# A nanobody interface on a DUF3227 domain-containing protein

A lone tryptophan, set on a helix among acidic residues, marks the site examined here on a DUF3227 domain-containing protein from unclassified Candidatus Bathyarchaeota. The site extends over neighbouring helices and a short loop, and the binder is a nanobody of 122 residues. Every structure and every effect on binding described here is computed, not measured.

Target sequence: MSEKQTNQKKKLGDASLNEAKKKFNELLVESILEGLDFGEVVLRFLELKSQVKRDSIAEKPELFVEKLEDLLGVWMADIFEERILRILCGKLGIEYSVIDALTFSNAVKKSLKEYLKTCQNGT

Starting nanobody: EVQLVESGGGLVQPGGSLRLSCAASGFTLSDYKVSWVRQAPGKGLEWIGRITSGGAALYNPSLKSLVTISRDNSKNTLYLQMNSLRAEDTATYYCARGGMETLIPDSPDNIWGQGTTVTVSS

The predicted pose of the binder on its target:
């Protein structure tokens, strides 16, 4: 690893990385609540009936998508997934074009990676 | 290098069946939105469908009874099965990576294959 890359990793300790991941998940949950019609009701249903954990959606975005599709059907879920991602990009300050070709799950993972880069660079 | 290559087109009689393939290289197919799209001679683009994030297929409602989309991740290949083909199904069939709801590329990650031609003729 280059000296520059090693120094960047040393600036973000384990506790600080966990805080950044937790904040990202909070922004994702906000995006879900804003992007879904009746978002709080939908999330509570997923928590109760589908084992989706609100505090860790970013860790298992595939589970969220699967259960959202089960609840709403594939057409409506697909529409809301795009809406959620556009809102998330707005909150993160990244262009939607960075993730628009990716599946929801991989778009979330890439968005997290981009967010963590911003935290390391202080921007 | 990132590519999509369609194959399996050809001449088929009405009522026949055909399976088209879309081989992806340079990227993992299941990570991206990849759709089947067709264009009949002298007509606009018609979106056929794609595989969703959850692994289910999402179809154009007007074509849902005519087509089946599937994916083989081990071969990094997307398939379009067409049955009971009619003359109006004559078209060039494409696979395309990207957001296709408006059929307007918004990203440099949007990629089209060269297409494979299907002719349904009596």
């Amino acid at each position: 690893m280059s000296e520059k890359q090693t120094n960047q990793k040393k600036k973000l300790g384990d506790a600080s990385l966990n805080e950044a991941k937790k904040k990202f998940n909070e922004l994702l949950v906000e995006s879900i609540l804003e992007g879904l019609d009746f978002g709080e009701v939908v999330l509570r249903f997923l928590e109760l009936k589908s084992q989706v954990k609100r505090d860790s959606i970013a860790e298992k975005p595939e589970l969220f998508v699967e259960k959202l599709e089960d609840l709403l059907g594939v057409w409506m879920a697909d529409i809301f997934e795009e809406r959620i991602l556009r809102i998330l990009c707005g909150k993160l300050g990244i262009e939607y074009s960075v993730i628009d070709a990716l599946t929801f799950s991989n778009a979330v993972k890439k968005s997290l990676k981009e967010y963590l880069k911003t935290c390391q660079n202080g921007t | 290098e990132v590519q999509l290559v369609e194959s399996g087109g050809g001449l088929v009689q009405p009522g026949g069946s055909l399976r088209l393939s879309c081989a992806a290289s340079g990227f993992t197919l299941s990570d991206y939105k990849v759709s089947w799209v067709r264009q009949a001679p002298g007509k606009g683009l018609e979106w056929i469908g794609r595989i969703t994030s959850g692994g289910a297929a999402l179809y154009n409602p007007s074509l849902k009874s005519l087509v089946t989309i599937s994916r083989d991740n081990s071969k990094n290949t997307l398939y379009l099965q067409m049955n009971s083909l009619r003359a109006e199904d004559t078209a060039t069939y494409y696979c395309a990576r990207g957001g296709m709801e408006t059929l307007i590329p918004d990203s440099p990650d949007n990629i089209w294959g060269q297409g494979t031609t299907v002719t349904v003729s009596s």

Residues are numbered sequentially along each chain, without an antibody numbering scheme. Each round applies one or more changes to the incumbent, the best design so far, and is judged against it.

## CDR1 and CDR2 against the loop and helices

In the first round, Tyr32Glu is computed to be negative for binding relative to the starting design. The CDR1 tyrosine rests against Ala101 and Leu102 of the target loop, whereas the glutamate variant cannot be placed on the target with confidence. A carboxylate is probably a poor substitute for a ring against these nonpolar side chains.

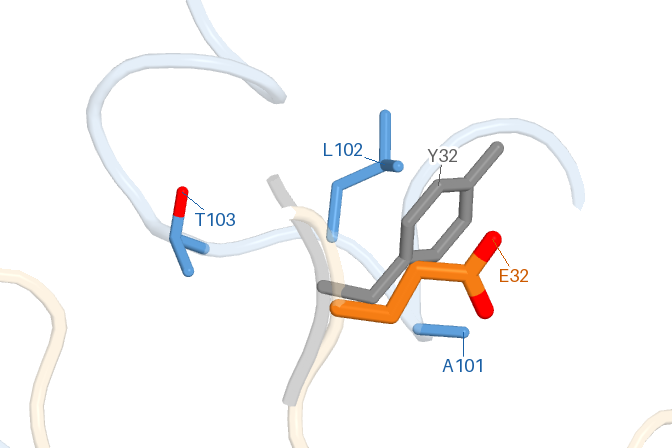
Tyr32Glu beside target Ala101, Leu102 and Thr103, with the old side chain in gray, the new one in orange and target residues in blue. Each close-up shows one of several predicted models, with close polar atoms joined by dashes; the description keeps to bonds found in a majority of the models.

Introducing Lys33Phe + Gly54Met is predicted to lower binding sharply. Lys33 in CDR1 forms a backbone hydrogen bond with target Ala101 and lies against Ala101 and Leu102, while the backbone of Gly54 in CDR2 bonds to target Glu69. The variant yields no reliable model of the complex. Added bulk could disturb either close approach, but the two changes cannot be separated.

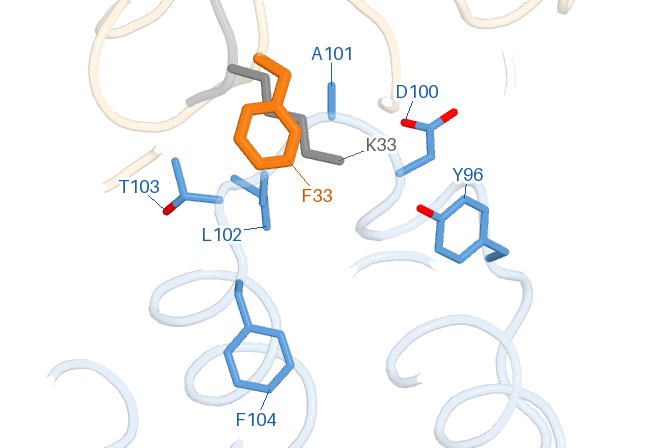
Lys33Phe with target Tyr96 and the stretch from Asp100 to Phe104.

The sequence containing Arg50Asn is expected to bind far more loosely. Arg50 in CDR2 forms a salt bridge with target Asp78, and without it the binding mode becomes uncertain. Asparagine is shorter and neutral, so the result suggests that a positive charge reaching this aspartate helps anchor the nanobody.

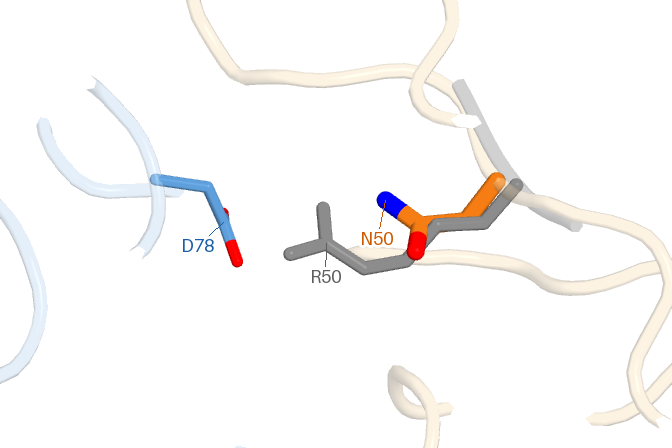
Arg50Asn and target Asp78.

For Asp31Thr + Tyr32Leu, the computed effect on binding is negative. Asp31 in CDR1 pairs its backbone with that of target Thr103 and hydrogen-bonds to Asn106, next to the loop surface covered by the binder's Tyr32. No dependable placement emerges for the variant. Leucine may cover the loop less well than tyrosine, although the threonine could equally be responsible.

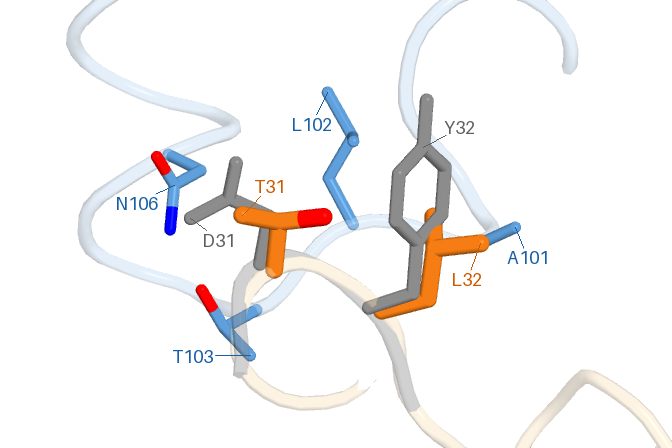
Asp31Thr + Tyr32Leu beside target Ala101, Leu102, Thr103 and Asn106.

Introducing Gly54Asp + Leu58Ile lowers predicted binding, so the starting design remains the incumbent. Leu58 in CDR2 nestles against target Val74, Trp75 and Asp78, but the variant's contacts are too uncertain to read. An aspartate at position 54 might repel target Glu69, and the branching of isoleucine near the backbone might fit the helix less well.

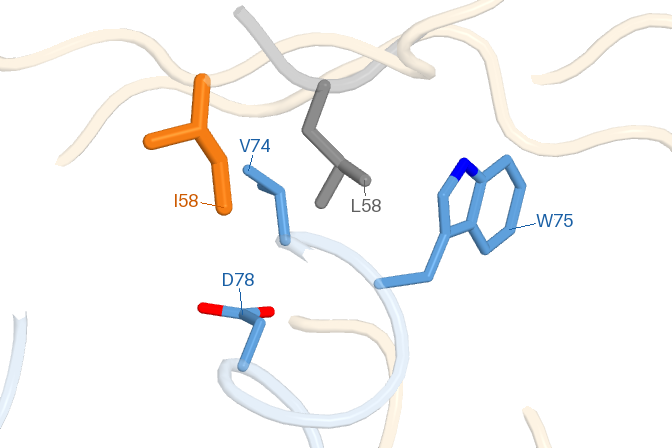
Leu58Ile with target Val74, Trp75 and Asp78.

## The margins of the site

The sequence containing Ala56Arg + Asp109Arg is predicted to bind far more tightly and becomes the incumbent. Ala56 in CDR2 only grazes target Glu69 and Val74, whereas arginine forms salt bridges with Glu69 and Asp70 and lies along Val74. In CDR3, Asp109 scarcely reaches the target, but Arg109 pairs with Asp100 and leans on Ser97. Both changes bring positive charge to an acidic surface, which plausibly explains the gain, though neither can be credited alone.

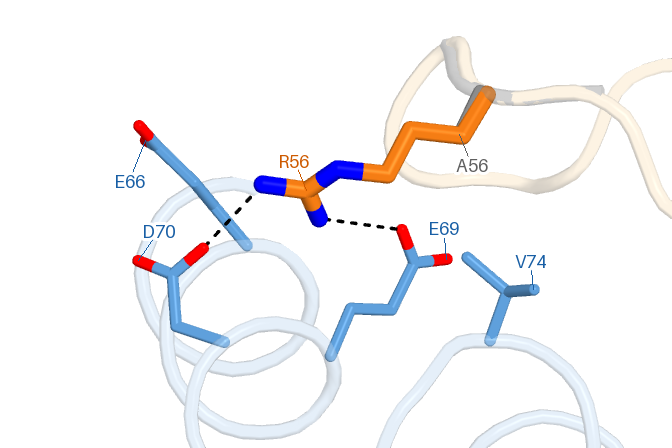
Ala56Arg with target Glu66, Glu69, Asp70 and Val74.

Computed against this new incumbent, Tyr32Arg + Tyr59Arg is negative for binding. Arg32 keeps the tyrosine's contact with target Leu102 but loses Ala101, while position 59 in CDR2 only brushes target Trp75 with either side chain. New contacts elsewhere, from binder Thr52 to Val74 and binder Met100 to Trp75, do not compensate. Extra positive charge is apparently not enough when it finds no acidic partner.

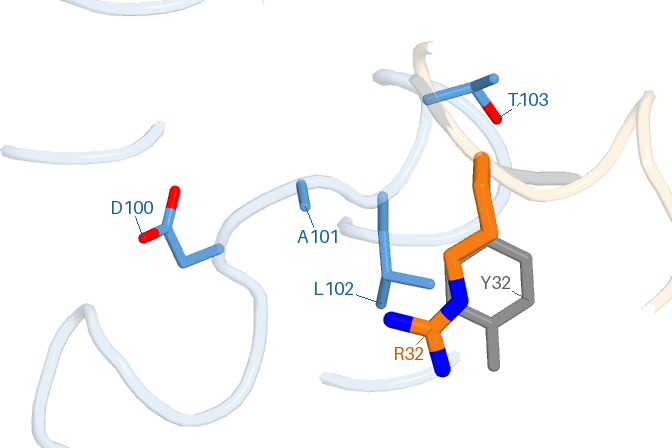
Tyr32Arg beside target Asp100, Ala101, Leu102 and Thr103.

Introducing Arg56Tyr is expected to lower binding, and arginine stays. The tyrosine rests on target Glu69 and Val74 and hydrogen-bonds to Asp70, but the salt bridges are gone. Binder Thr52 and Ser53 pick up contacts with Val74 and Glu81, respectively. The cost could reflect either the lost charge or the fit of a rigid ring, which this round cannot distinguish.

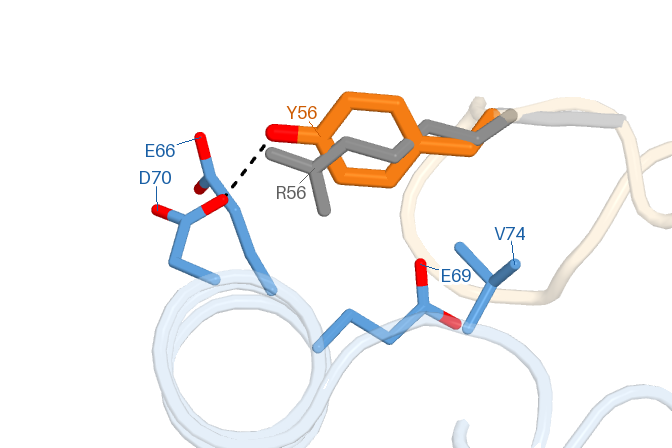
Arg56Tyr with target Glu66, Glu69, Asp70 and Val74.

## Along CDR3

The sequence containing Gly99Pro + Ser107Asn is modelled as binding more tightly, and both changes are carried forward. Proline settles against target Asp100 and Ala101, which glycine hardly touches. Position 107 has no persistent contact in either the incumbent or the variant. Binder Lys33 also gains a hydrogen bond to the Asp100 backbone, and binder Ser53 one to Thr103. Proline may fill a gap and stiffen CDR3, but a contribution from asparagine cannot be excluded.

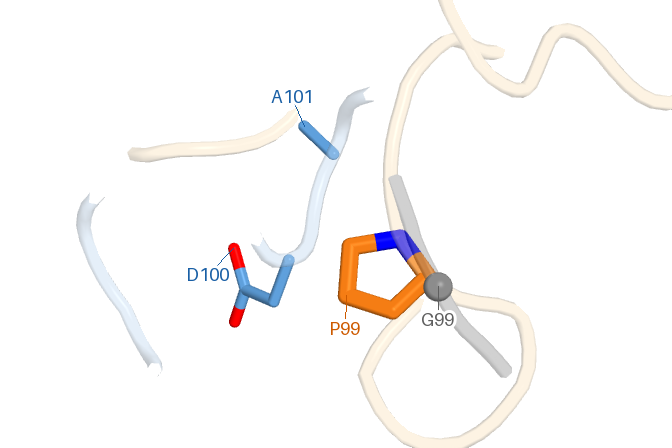
Gly99Pro beside target Asp100 and Ala101.

The computed outcome of Ile104Ser is positive for binding, making this variant the incumbent. Neither isoleucine nor serine at this CDR3 position holds a steady contact with the target, so the contacts do not explain the gain. An indirect effect on the shape or solvation of the loop is possible.

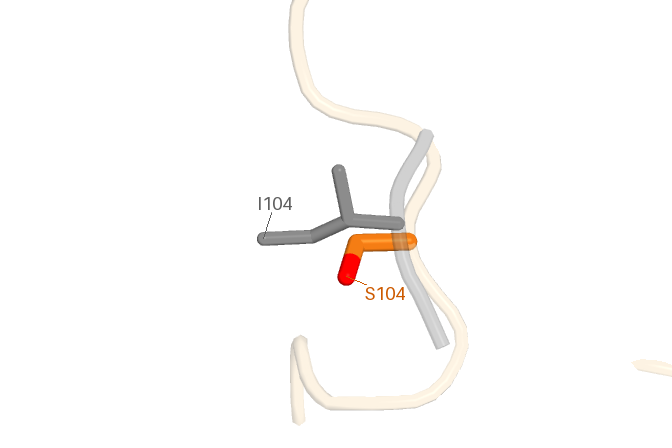
Ile104Ser, with no target residue near enough to be drawn.

## CDR2 beside target Val74 and Trp75

Introducing Ala57Met + Tyr59Met is predicted to leave binding about the same, and the incumbent stands. Position 57 still only skims target Val74. Position 59 now hydrogen-bonds to Trp75 through its backbone, and does so with either side chain, which may explain the tolerance. Elsewhere, binder Thr52 and Arg109 gain packing while Lys33 and Ser53 give up their recently acquired hydrogen bonds.

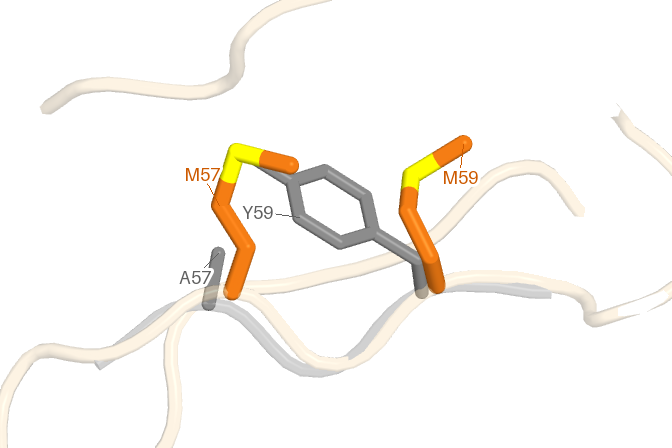
Ala57Met + Tyr59Met, with no target residue near enough to be drawn.

The sequence containing Arg56Leu is expected to bind with essentially unchanged tightness, so arginine is retained. Leucine keeps the contact with target Val74 but forfeits the salt bridges to Glu69 and Asp70 and a hydrogen bond to the Glu66 backbone. Nearby, binder Thr52 meets Val74 and the Gly54 backbone bonds to Glu69, while Ser53 releases Thr103. Charge at position 56 thus seems dispensable, and the earlier tyrosine result may owe more to shape.

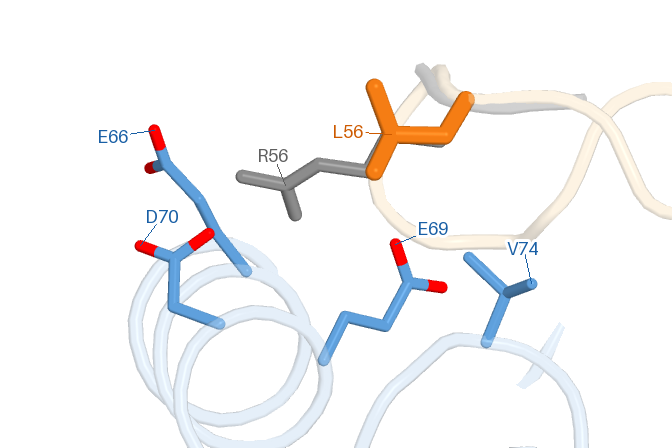
Arg56Leu with target Glu66, Glu69, Asp70 and Val74.

## CDR3 and its neighbours across the site

Relative to the incumbent, Met100Ile + Glu101Thr is computed to be negative for binding. Position 100 in CDR3 makes no lasting contact before or after. Binder Glu101 sits near the like-charged target Glu82, which threonine only just reaches. Removing that repulsion might be expected to help, so the contacts leave the loss unexplained. Adjacent β-branched residues may alter the loop's conformation.

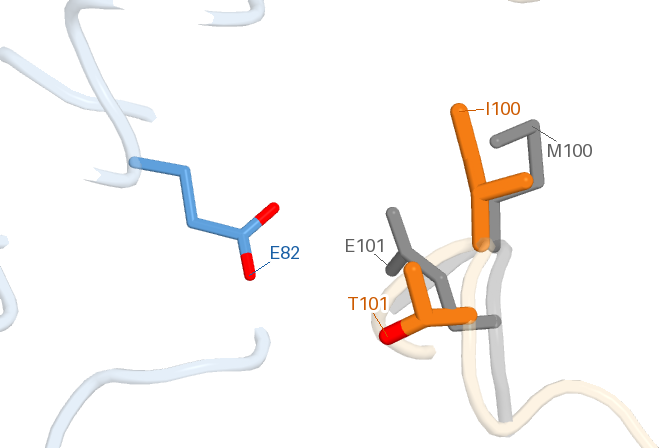
Met100Ile + Glu101Thr and target Glu82.

Introducing Arg56Ser + Pro99Ala lowers modelled binding. Serine still touches target Val74 and hydrogen-bonds to Glu69, but no longer reaches Glu66 or Asp70. Alanine keeps the proline's contact with target Asp100 and loses Ala101, and the bond from binder Ser53 to Thr103 disappears. Both replacements are smaller, so reduced packing at either position is a reasonable explanation.

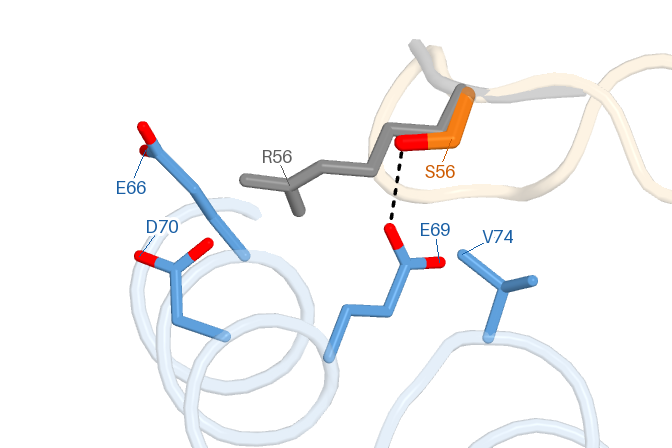
Arg56Ser with target Glu66, Glu69, Asp70 and Val74.

The sequence containing Leu58Phe + Glu101Arg is predicted to bind more loosely. Arg101 turns the like-charge encounter with target Glu82 into a salt bridge, but Phe58 loses Trp75 while keeping Val74 and Asp78. Binder Thr52 also lets go of Glu69, and Ser53 of Val65 and Thr103. The larger ring may displace CDR2, although the arginine is not tested alone. A new salt bridge need not improve an interface as a whole.

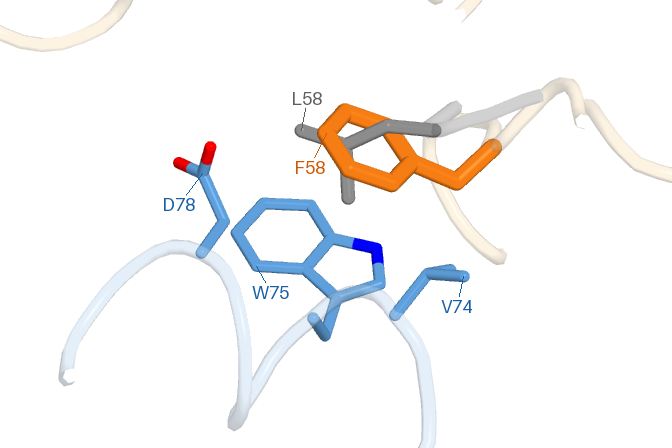
Leu58Phe with target Val74, Trp75 and Asp78.

The computed effect of Lys33Met + Pro99Lys is strongly negative for binding, leaving the incumbent in place. Methionine preserves the backbone pairing with target Ala101 and the packing on the loop, but cannot donate lysine's hydrogen bond to the Asp100 backbone. Lys99 reaches target Tyr96 and forms a salt bridge with Glu82, yet abandons Ala101. Binder Ser53 and Tyr59 also lose hydrogen bonds, suggesting that a disturbance at the loop spreads to CDR2.

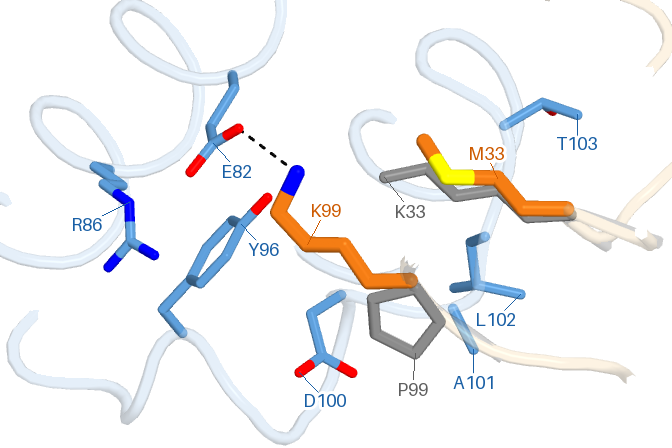
Lys33Met + Pro99Lys with target Glu82, Arg86, Tyr96 and the loop from Asp100 to Thr103.

## The interface as a whole

The best design of the series carries Ala56Arg + Gly99Pro + Ile104Ser + Ser107Asn + Asp109Arg. Its predicted binding is far better than that of the starting design, and its interface is modelled with confidence.

Final nanobody: EVQLVESGGGLVQPGGSLRLSCAASGFTLSDYKVSWVRQAPGKGLEWIGRITSGGRALYNPSLKSLVTISRDNSKNTLYLQMNSLRAEDTATYYCARGPMETLSPDNPRNIWGQGTTVTVSS

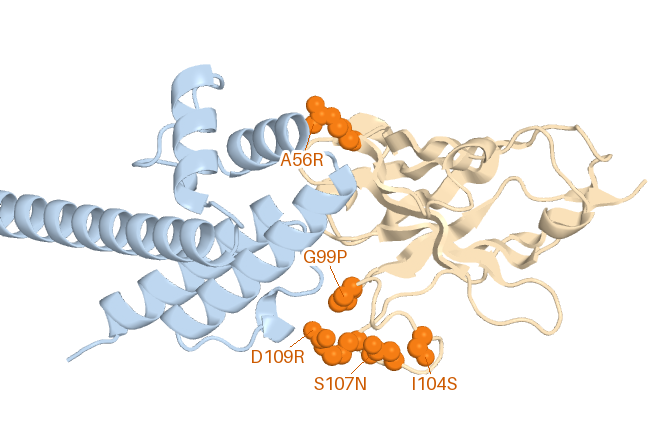
The final complex, with the target in pale blue, the binder in pale orange and side chains that differ from the start as orange spheres.

The predictions favor a binder that meets the target's acids with well-placed basic residues. The clearest case is Arg50 against target Asp78. Arg109 against target Asp100 and Arg56 against Glu69 and Asp70 are favored together, although leucine packing on Val74 serves about as well at position 56.

They also favor close coverage of the target loop by the binder's Tyr32, Lys33 and Pro99, with backbone hydrogen bonds from positions 31 and 33. On the helical side, Leu58 fits against target Val74 and Trp75, the framework's Trp47 and Pro61 also touch that tryptophan, and the small polar Thr52 and Ser53 supply hydrogen bonds. Much of this rests on paired changes or on modelled contacts alone. Serine is preferred to isoleucine at binder position 104, while positions 57 and 59 tolerate methionine.

The predictions disfavor a short neutral residue at binder position 50, a charged replacement for Tyr32 and tyrosine at 56. On the evidence of paired changes, they also argue against replacing Lys33, Gly54, Leu58 or Pro99, and against pursuing target Glu82 at the expense of existing packing.